# Mutating a nanobody against a ribonuclease P protein

The target was the ribonuclease P protein component from unclassified Elusimicrobiota.

Target sequence: MAPDAGAVRYTFSYDERLHRDRDFQHVFKKGRKLVHPALFIYVYRRPEGGEARRLGLVTSRKVGSAVKRNRLKRRLREIFRLNKHNLAPGIDIIFVLRSAAVSLDYRQLSEIVMGLFAKAGAVL

Starting nanobody, numbered sequentially along the chain: EVQLVESGGGLVQAGGFLRLSCELRGSSFFGIPMAWFRQAPGKEREFVAGMDPDGETEEFVKGRFTISRDNAKSTVYLQMSSLKPEDTAIYFCARPKDYDLDYDESAYAYWGRGTQVTVSS

Here is the predicted structure of the unmutated complex.
Amino acid sequence: MAPDAGAVRYTFSYDERLHRDRDFQHVFKKGRKLVHPALFIYVYRRPEGGEARRLGLVTSRKVGSAVKRNRLKRRLREIFRLNKHNLAPGIDIIFVLRSAAVSLDYRQLSEIVMGLFAKAGAVL
Amino acid sequence: EVQLVESGGGLVQAGGFLRLSCELRGSSFFGIPMAWFRQAPGKEREFVAGMDPDGETEEFVKGRFTISRDNAKSTVYLQMSSLKPEDTAIYFCARPKDYDLDYDESAYAYWGRGTQVTVSS
């Protein structure tokens, strides 16, 4: 049974996640910030380049319950996973979730995210 | 190598004020989420205040406690005013396992040793 049906080819690997405080700090300090009522985005083009697009997520209890926050994070990871091939290589992205994001459905969230990517100049 | 160091606790009369400090040593503070918890004798540790990487705050003791930070000094502060005997506790600063501020102490990976605040009546 072939594992390459759409979902397998759109994995979200360790190398596609921001892990270290230093990586988050570079993006917050040097990245472009774009604001939407539901979420902020920071986009940082790594000067050393590389192929990976990396994702970091920031939430707080103000956004909602742990269940709601985890659901939003899973949706954002899925949107990133499914659309990462359309993004410029060598970029680091942080989403900061806002409480207004809780009331959005998946389609609305995806449209906002893709719009922010475009505004940030992150789309190929 | 990362270490959280609280200071500023002490004995104070009711109605008084204190300012607690929590310094992050061994790394730059910029963009790191931080929170204050407290633990009264015989009770569970409870969330007091937090600040996310973007500077947004959440404060449980409304109108009396305010969280702030100074990135140049790698320090987060808890300004406590109108102190009451019920505020007597050990105060801890903490940072979460990831970039997700929560009220539950289990979400936090790094803790300071704590600083005692005692409010006399």

All structures and changes in binding described here were computed, and none was measured.

1. The first mutant combined S28N, F30P and L101F, and was predicted to bind far worse than the starting nanobody. Originally, S28 and F30 in CDR1 had made backbone hydrogen bonds to target Q25, and the F30 ring had rested against target F28 and K29. In CDR3, L101 had paired its backbone with those of target T59 and R61. The mutant could not be placed reliably on the target. Proline was a plausible culprit, since it lacks both an aromatic ring and a backbone NH, but the three mutations were not separated. The starting design remained the current lead.

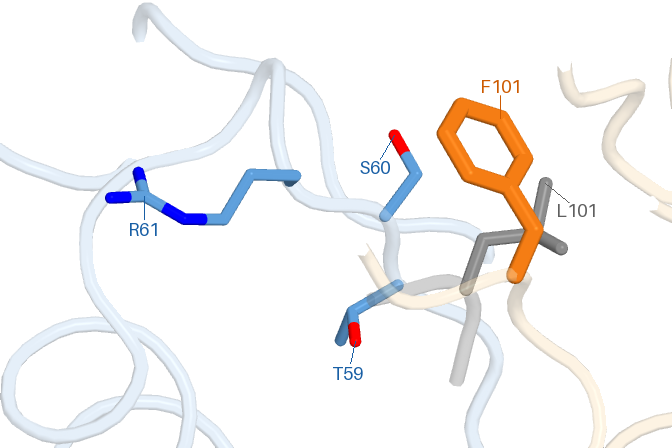
L101F overlaid on the earlier pose beside target T59, S60 and R61, with the old side chain in gray, the new one in orange and target residues in blue. Dashes in these pictures mark polar contacts in a single prediction; some don't hold up in repeat predictions, and the text doesn't count them.

2. S28D, P53V and L101F together were predicted to boost binding, and this mutant became the current lead. D28 kept the backbone hydrogen bond to target Q25 and also lay against that residue. In CDR2, V53 retained the proline's contacts with target F28 and V58 and reached V96, extending a hydrophobic contact. F101 did what leucine had done, pairing with the backbone of target T59 and R61 and leaning on S60. Nearby, binder Y99 gained a hydrogen bond to target Q25 and lost its backbone bond to T59, while binder D100 settled against T59 and bonded to its backbone. The salt bridge from D100 to target R69 was lost, as was the contact of binder I32 with target D21. No single mutation could take the credit, but L101F was evidently tolerable in this company.

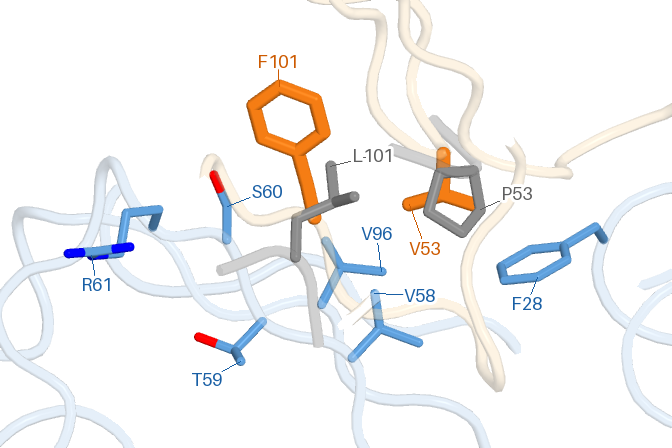
L101F and P53V with target F28, V58, T59, S60, R61 and V96.

3. E56Q left predicted affinity about the same, and the current lead was kept. E56 in CDR2 had formed salt bridges with target K62 and R98, whereas the similarly sized but neutral glutamine only grazed them. Those bridges apparently added little on balance, perhaps because water competes well for charged groups on flexible side chains.

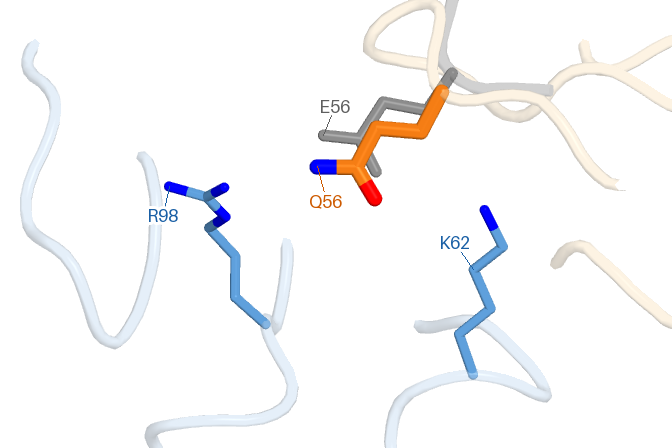
E56Q beside target K62 and R98.

4. With F30Y, predicted binding was essentially unchanged, and the mutation was not adopted. The phenylalanine had lain against target F28 and K29, both in a helix, and the tyrosine kept only the K29 contact. Either aromatic ring seemed acceptable at this CDR1 position, with no evident benefit from the hydroxyl.

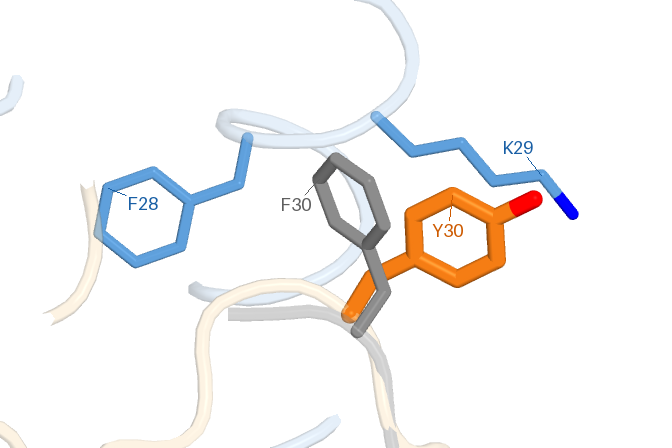
F30Y next to target F28 and K29.

5. D100Q was predicted to diminish binding sharply, so the current lead stood. The CDR3 aspartate had sat against target T59, hydrogen bonded to its backbone and formed a salt bridge with target K73. Glutamine can still make hydrogen bonds, but it is longer and uncharged. No dependable bound arrangement emerged for the mutant, so the likely explanation rested on the old contacts: a short carboxylate suited a place where it could reach both the target backbone and a lysine.

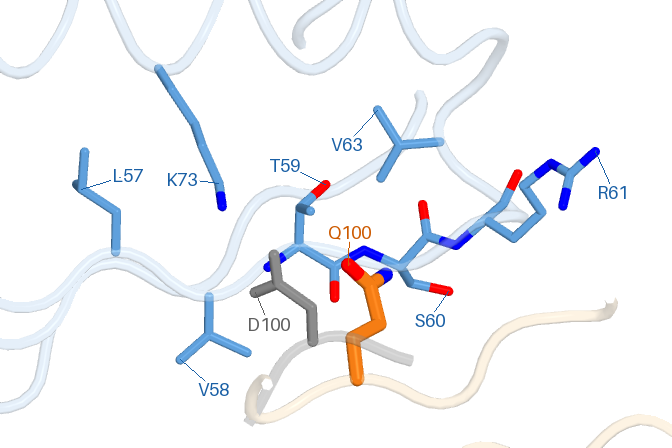
D100Q superimposed on the earlier pose, with target L57, V58, T59, S60, R61, V63 and K73.

6. The R95G mutant had a much lower predicted affinity and was set aside. R95, at the start of CDR3, had formed a salt bridge with D21 in a target helix. Glycine left no side chain for that pairing, and the mutant's position on the target was uncertain. The lost charge may have been responsible, although glycine could also have loosened the base of the loop.

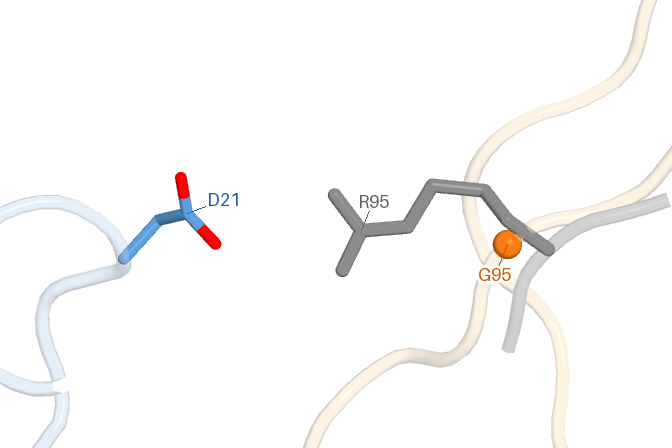
R95G shown with target D21.

7. A mutant carrying D28E, F30Y and Y99N was predicted to bind far worse than the current lead and was dropped. It gave no convincing complex to inspect. In the lead, D28 and F30 had met target Q25, F28 and K29, while Y99 had nestled among target D21, F24, F28 and V58 and hydrogen bonded to D21 and Q25. A small, polar asparagine would probably fill that largely hydrophobic site poorly. F30Y alone had been neutral, which made Y99N the natural suspect, though D28E or the combination could not be excluded.

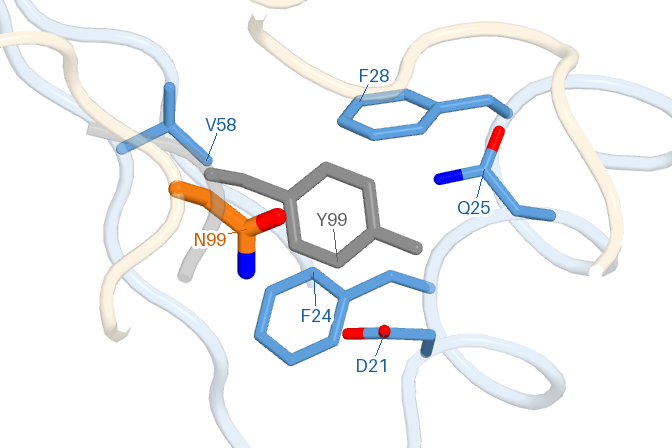
Y99N among target D21, F24, Q25, F28 and V58.

8. R95Q lowered predicted affinity greatly, and arginine stayed in the current lead. Like the glycine mutant, this one had no well-defined placement on the target. Glutamine preserves much of the side chain's length and avoids glycine's flexibility, but it cannot form a salt bridge with target D21. Taken together, the two mutants pointed to the positive charge, or arginine's particular reach, as the feature that mattered.

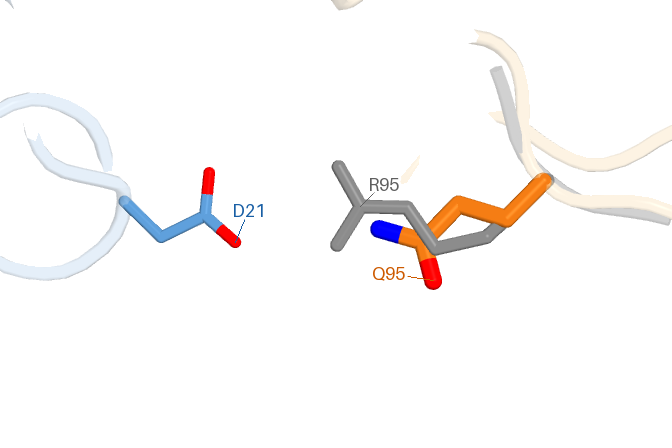
R95Q overlaid on the earlier pose near target D21.

9. D100H was predicted to bind much worse and was not carried forward. The modelled complex was too uncertain to show what the histidine touched. Its ring is bulkier than aspartate and carries no negative charge, so it could not replace the salt bridge to target K73 and may have fitted badly against the T59 backbone. This agreed with D100Q in suggesting that polarity alone was not enough here.

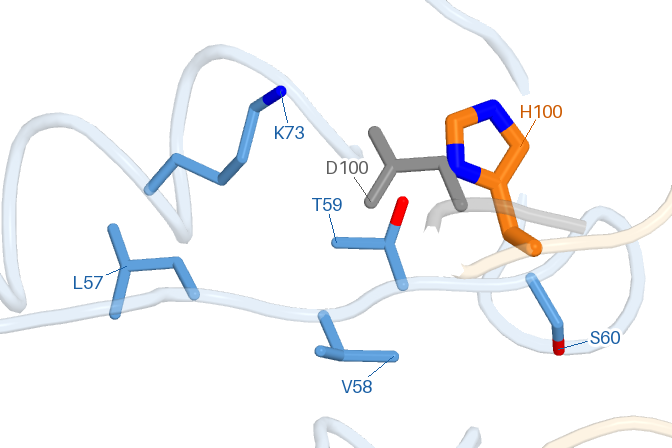
D100H with target L57, V58, T59, S60 and K73.

10. Y99F was predicted to boost binding greatly, and the mutant became the current lead. Removing the hydroxyl cost this CDR3 residue its hydrogen bonds to target D21 and Q25. The ring nevertheless stayed against target D21, F24, F28 and V58, and now lay against Q25 as well. Binder V53 meanwhile lost touch with target V58 and V96, so the contacts alone did not account for so large a gain. One reading was that the site favored a plain hydrophobic ring, and that the hydroxyl's bonds had not repaid the cost of taking it out of water. That would also fit the poor result of the mutant containing Y99N.

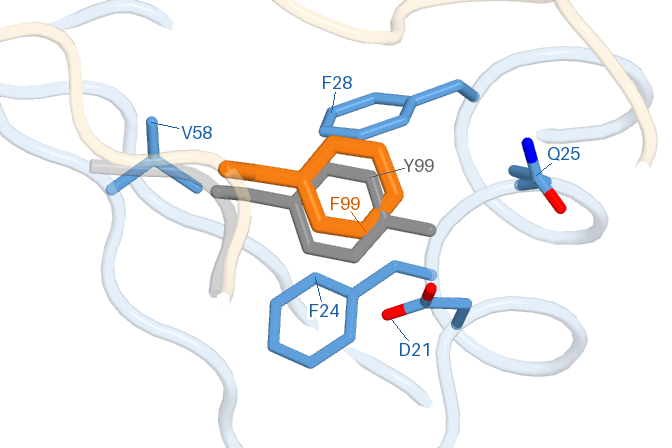
Y99F among target D21, F24, Q25, F28 and V58.

11. F30Y, now made alongside F99, again produced no appreciable change in predicted affinity. This time tyrosine reproduced all of the phenylalanine's interactions, namely the backbone hydrogen bond to target Q25 and the contacts with F28 and K29. Binder V53 also regained its contact with target V96. Position 30 thus appeared indifferent to a hydroxyl that had mattered a great deal at position 99, and the current lead kept F30.

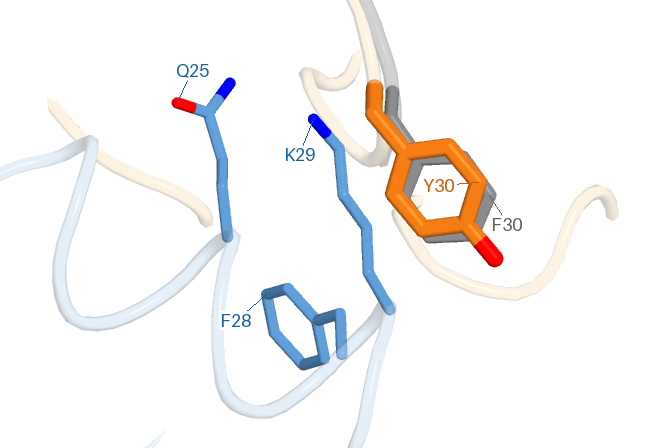
F30Y beside target Q25, F28 and K29.

12. The combination of V53I, E58A and D100S was predicted to diminish binding severely, and none of the three was kept. I53 touched target F28 just as valine had. A58, also in CDR2, gave up the glutamate's salt bridge and contact with target K62 and found no lasting partner. S100 preserved the hydrogen bond to the target T59 backbone and lay against S60, but lost the salt bridge to K73. Next door, binder F101 lost its backbone bond to target T59. Removing the charge at position 100 fitted the earlier results there, although the other two mutations may have shared the blame.

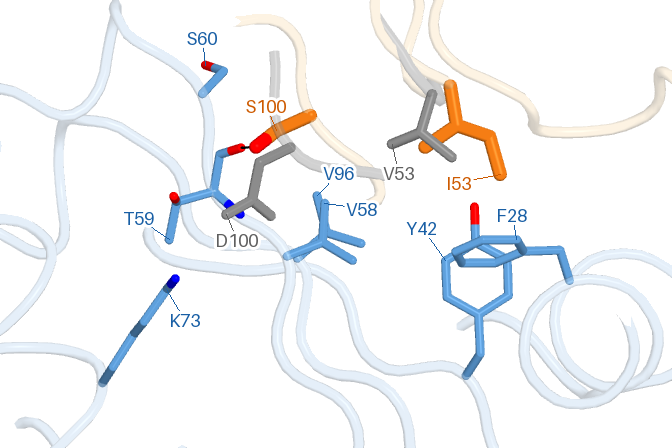
D100S and V53I with target F28, Y42, V58, T59, S60, K73 and V96.

13. Predicted affinity was higher with D54L, which was carried into the current lead. The CDR2 aspartate had formed salt bridges with target K33 and R98 while resting on F40. Leucine gave up both bridges, kept the F40 contact and fitted against target V96 and R98. Target F40 and V96 present a nonpolar surface on the strands, and covering it with leucine was probably worth more than holding a carboxylate beside it. As with E56Q, salt bridges from CDR2 proved dispensable in the model.

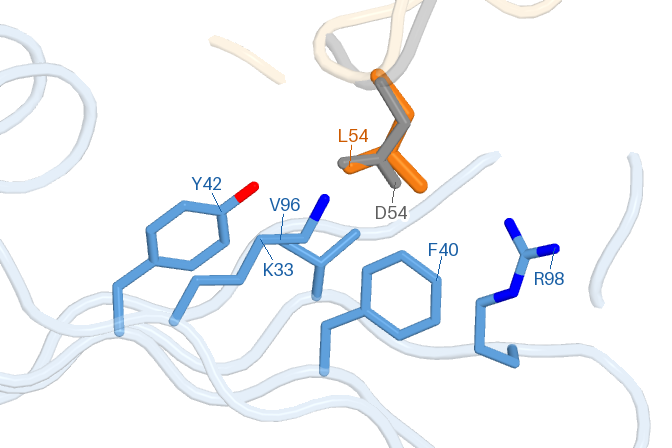
D54L with target K33, F40, Y42, V96 and R98.

14. The F29D mutant was predicted to bind far worse, leaving the current lead in place. Both the old and the new residue at this CDR1 position merely brushed target Q25, so the interface contacts offered no explanation. The phenylalanine may have supported the loop from within the nanobody, holding its neighbors D28 and F30 in position, a job that a small charged residue would do poorly.

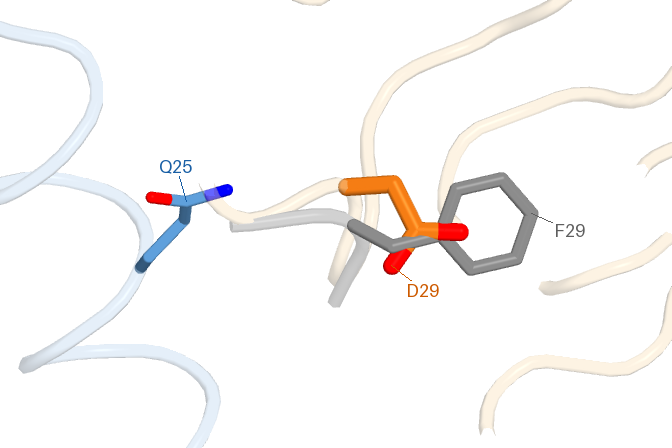
F29D near target Q25.

15. D104E was predicted to bind about as well as the current lead and was not retained. The CDR3 aspartate had scarcely reached target R61, and the extra methylene of glutamate allowed a salt bridge to form. The new pairing brought no clear advantage, possibly because ordering and partly dehydrating two long side chains cost as much as their attraction returned.

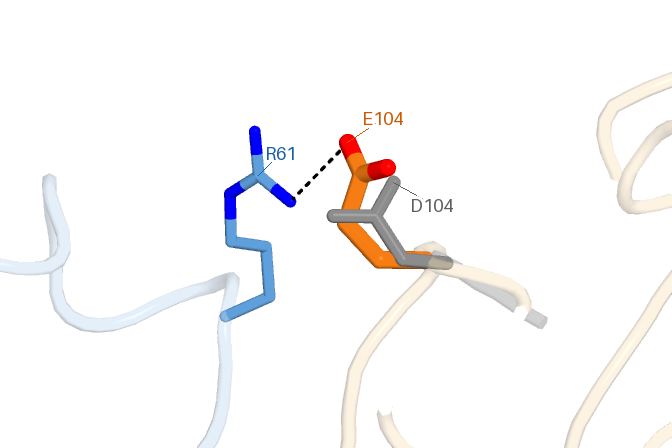
D104E beside target R61.

The best design overall was mutant 13, which carried S28D, P53V, D54L, Y99F and L101F. It was predicted to bind far better than the starting nanobody, and its interface was modelled with confidence.

Final sequence: EVQLVESGGGLVQAGGFLRLSCELRGSDFFGIPMAWFRQAPGKEREFVAGMDVLGETEEFVKGRFTISRDNAKSTVYLQMSSLKPEDTAIYFCARPKDFDFDYDESAYAYWGRGTQVTVSS

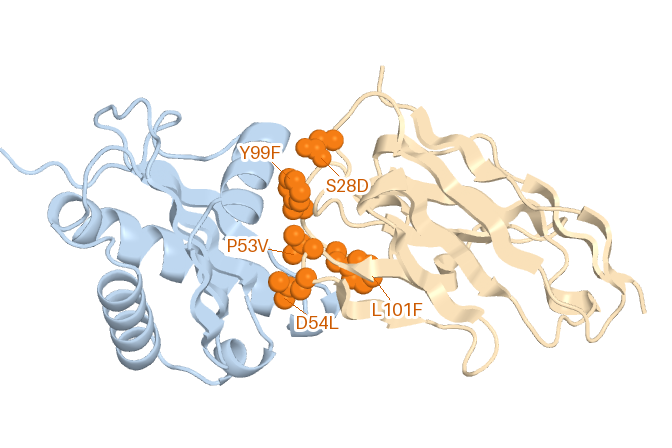
The whole final complex, with the target in pale blue, the nanobody in pale orange and side chains that differ from the start as orange spheres.

Against this target, the predictions favored a CDR3 with a hydrophobic ring flanked by specific charges. Phenylalanine at binder position 99 suited the site lined by target F24, F28 and V58, arginine at 95 paired with target D21, and aspartate at 100 engaged target K73 and the T59 backbone. Position 101 paired with the target backbone as either leucine or phenylalanine. Binder D102 bridged to target R61 and R69, and Y103 lay against R61, though neither binder residue was tested by mutation.

In CDR2, the favored design placed nonpolar side chains at 53 and 54 against target F28, F40 and V96, with the clearest evidence for leucine at 54. In CDR1, it kept phenylalanine at 29, while either phenylalanine or tyrosine served at 30. The predictions argued against neutralizing binder R95 or D100, putting aspartate at 29 or placing a polar group at 99, and less certainly against proline at 30. They gave little reason to pursue salt bridges from binder positions 54, 56 or 104.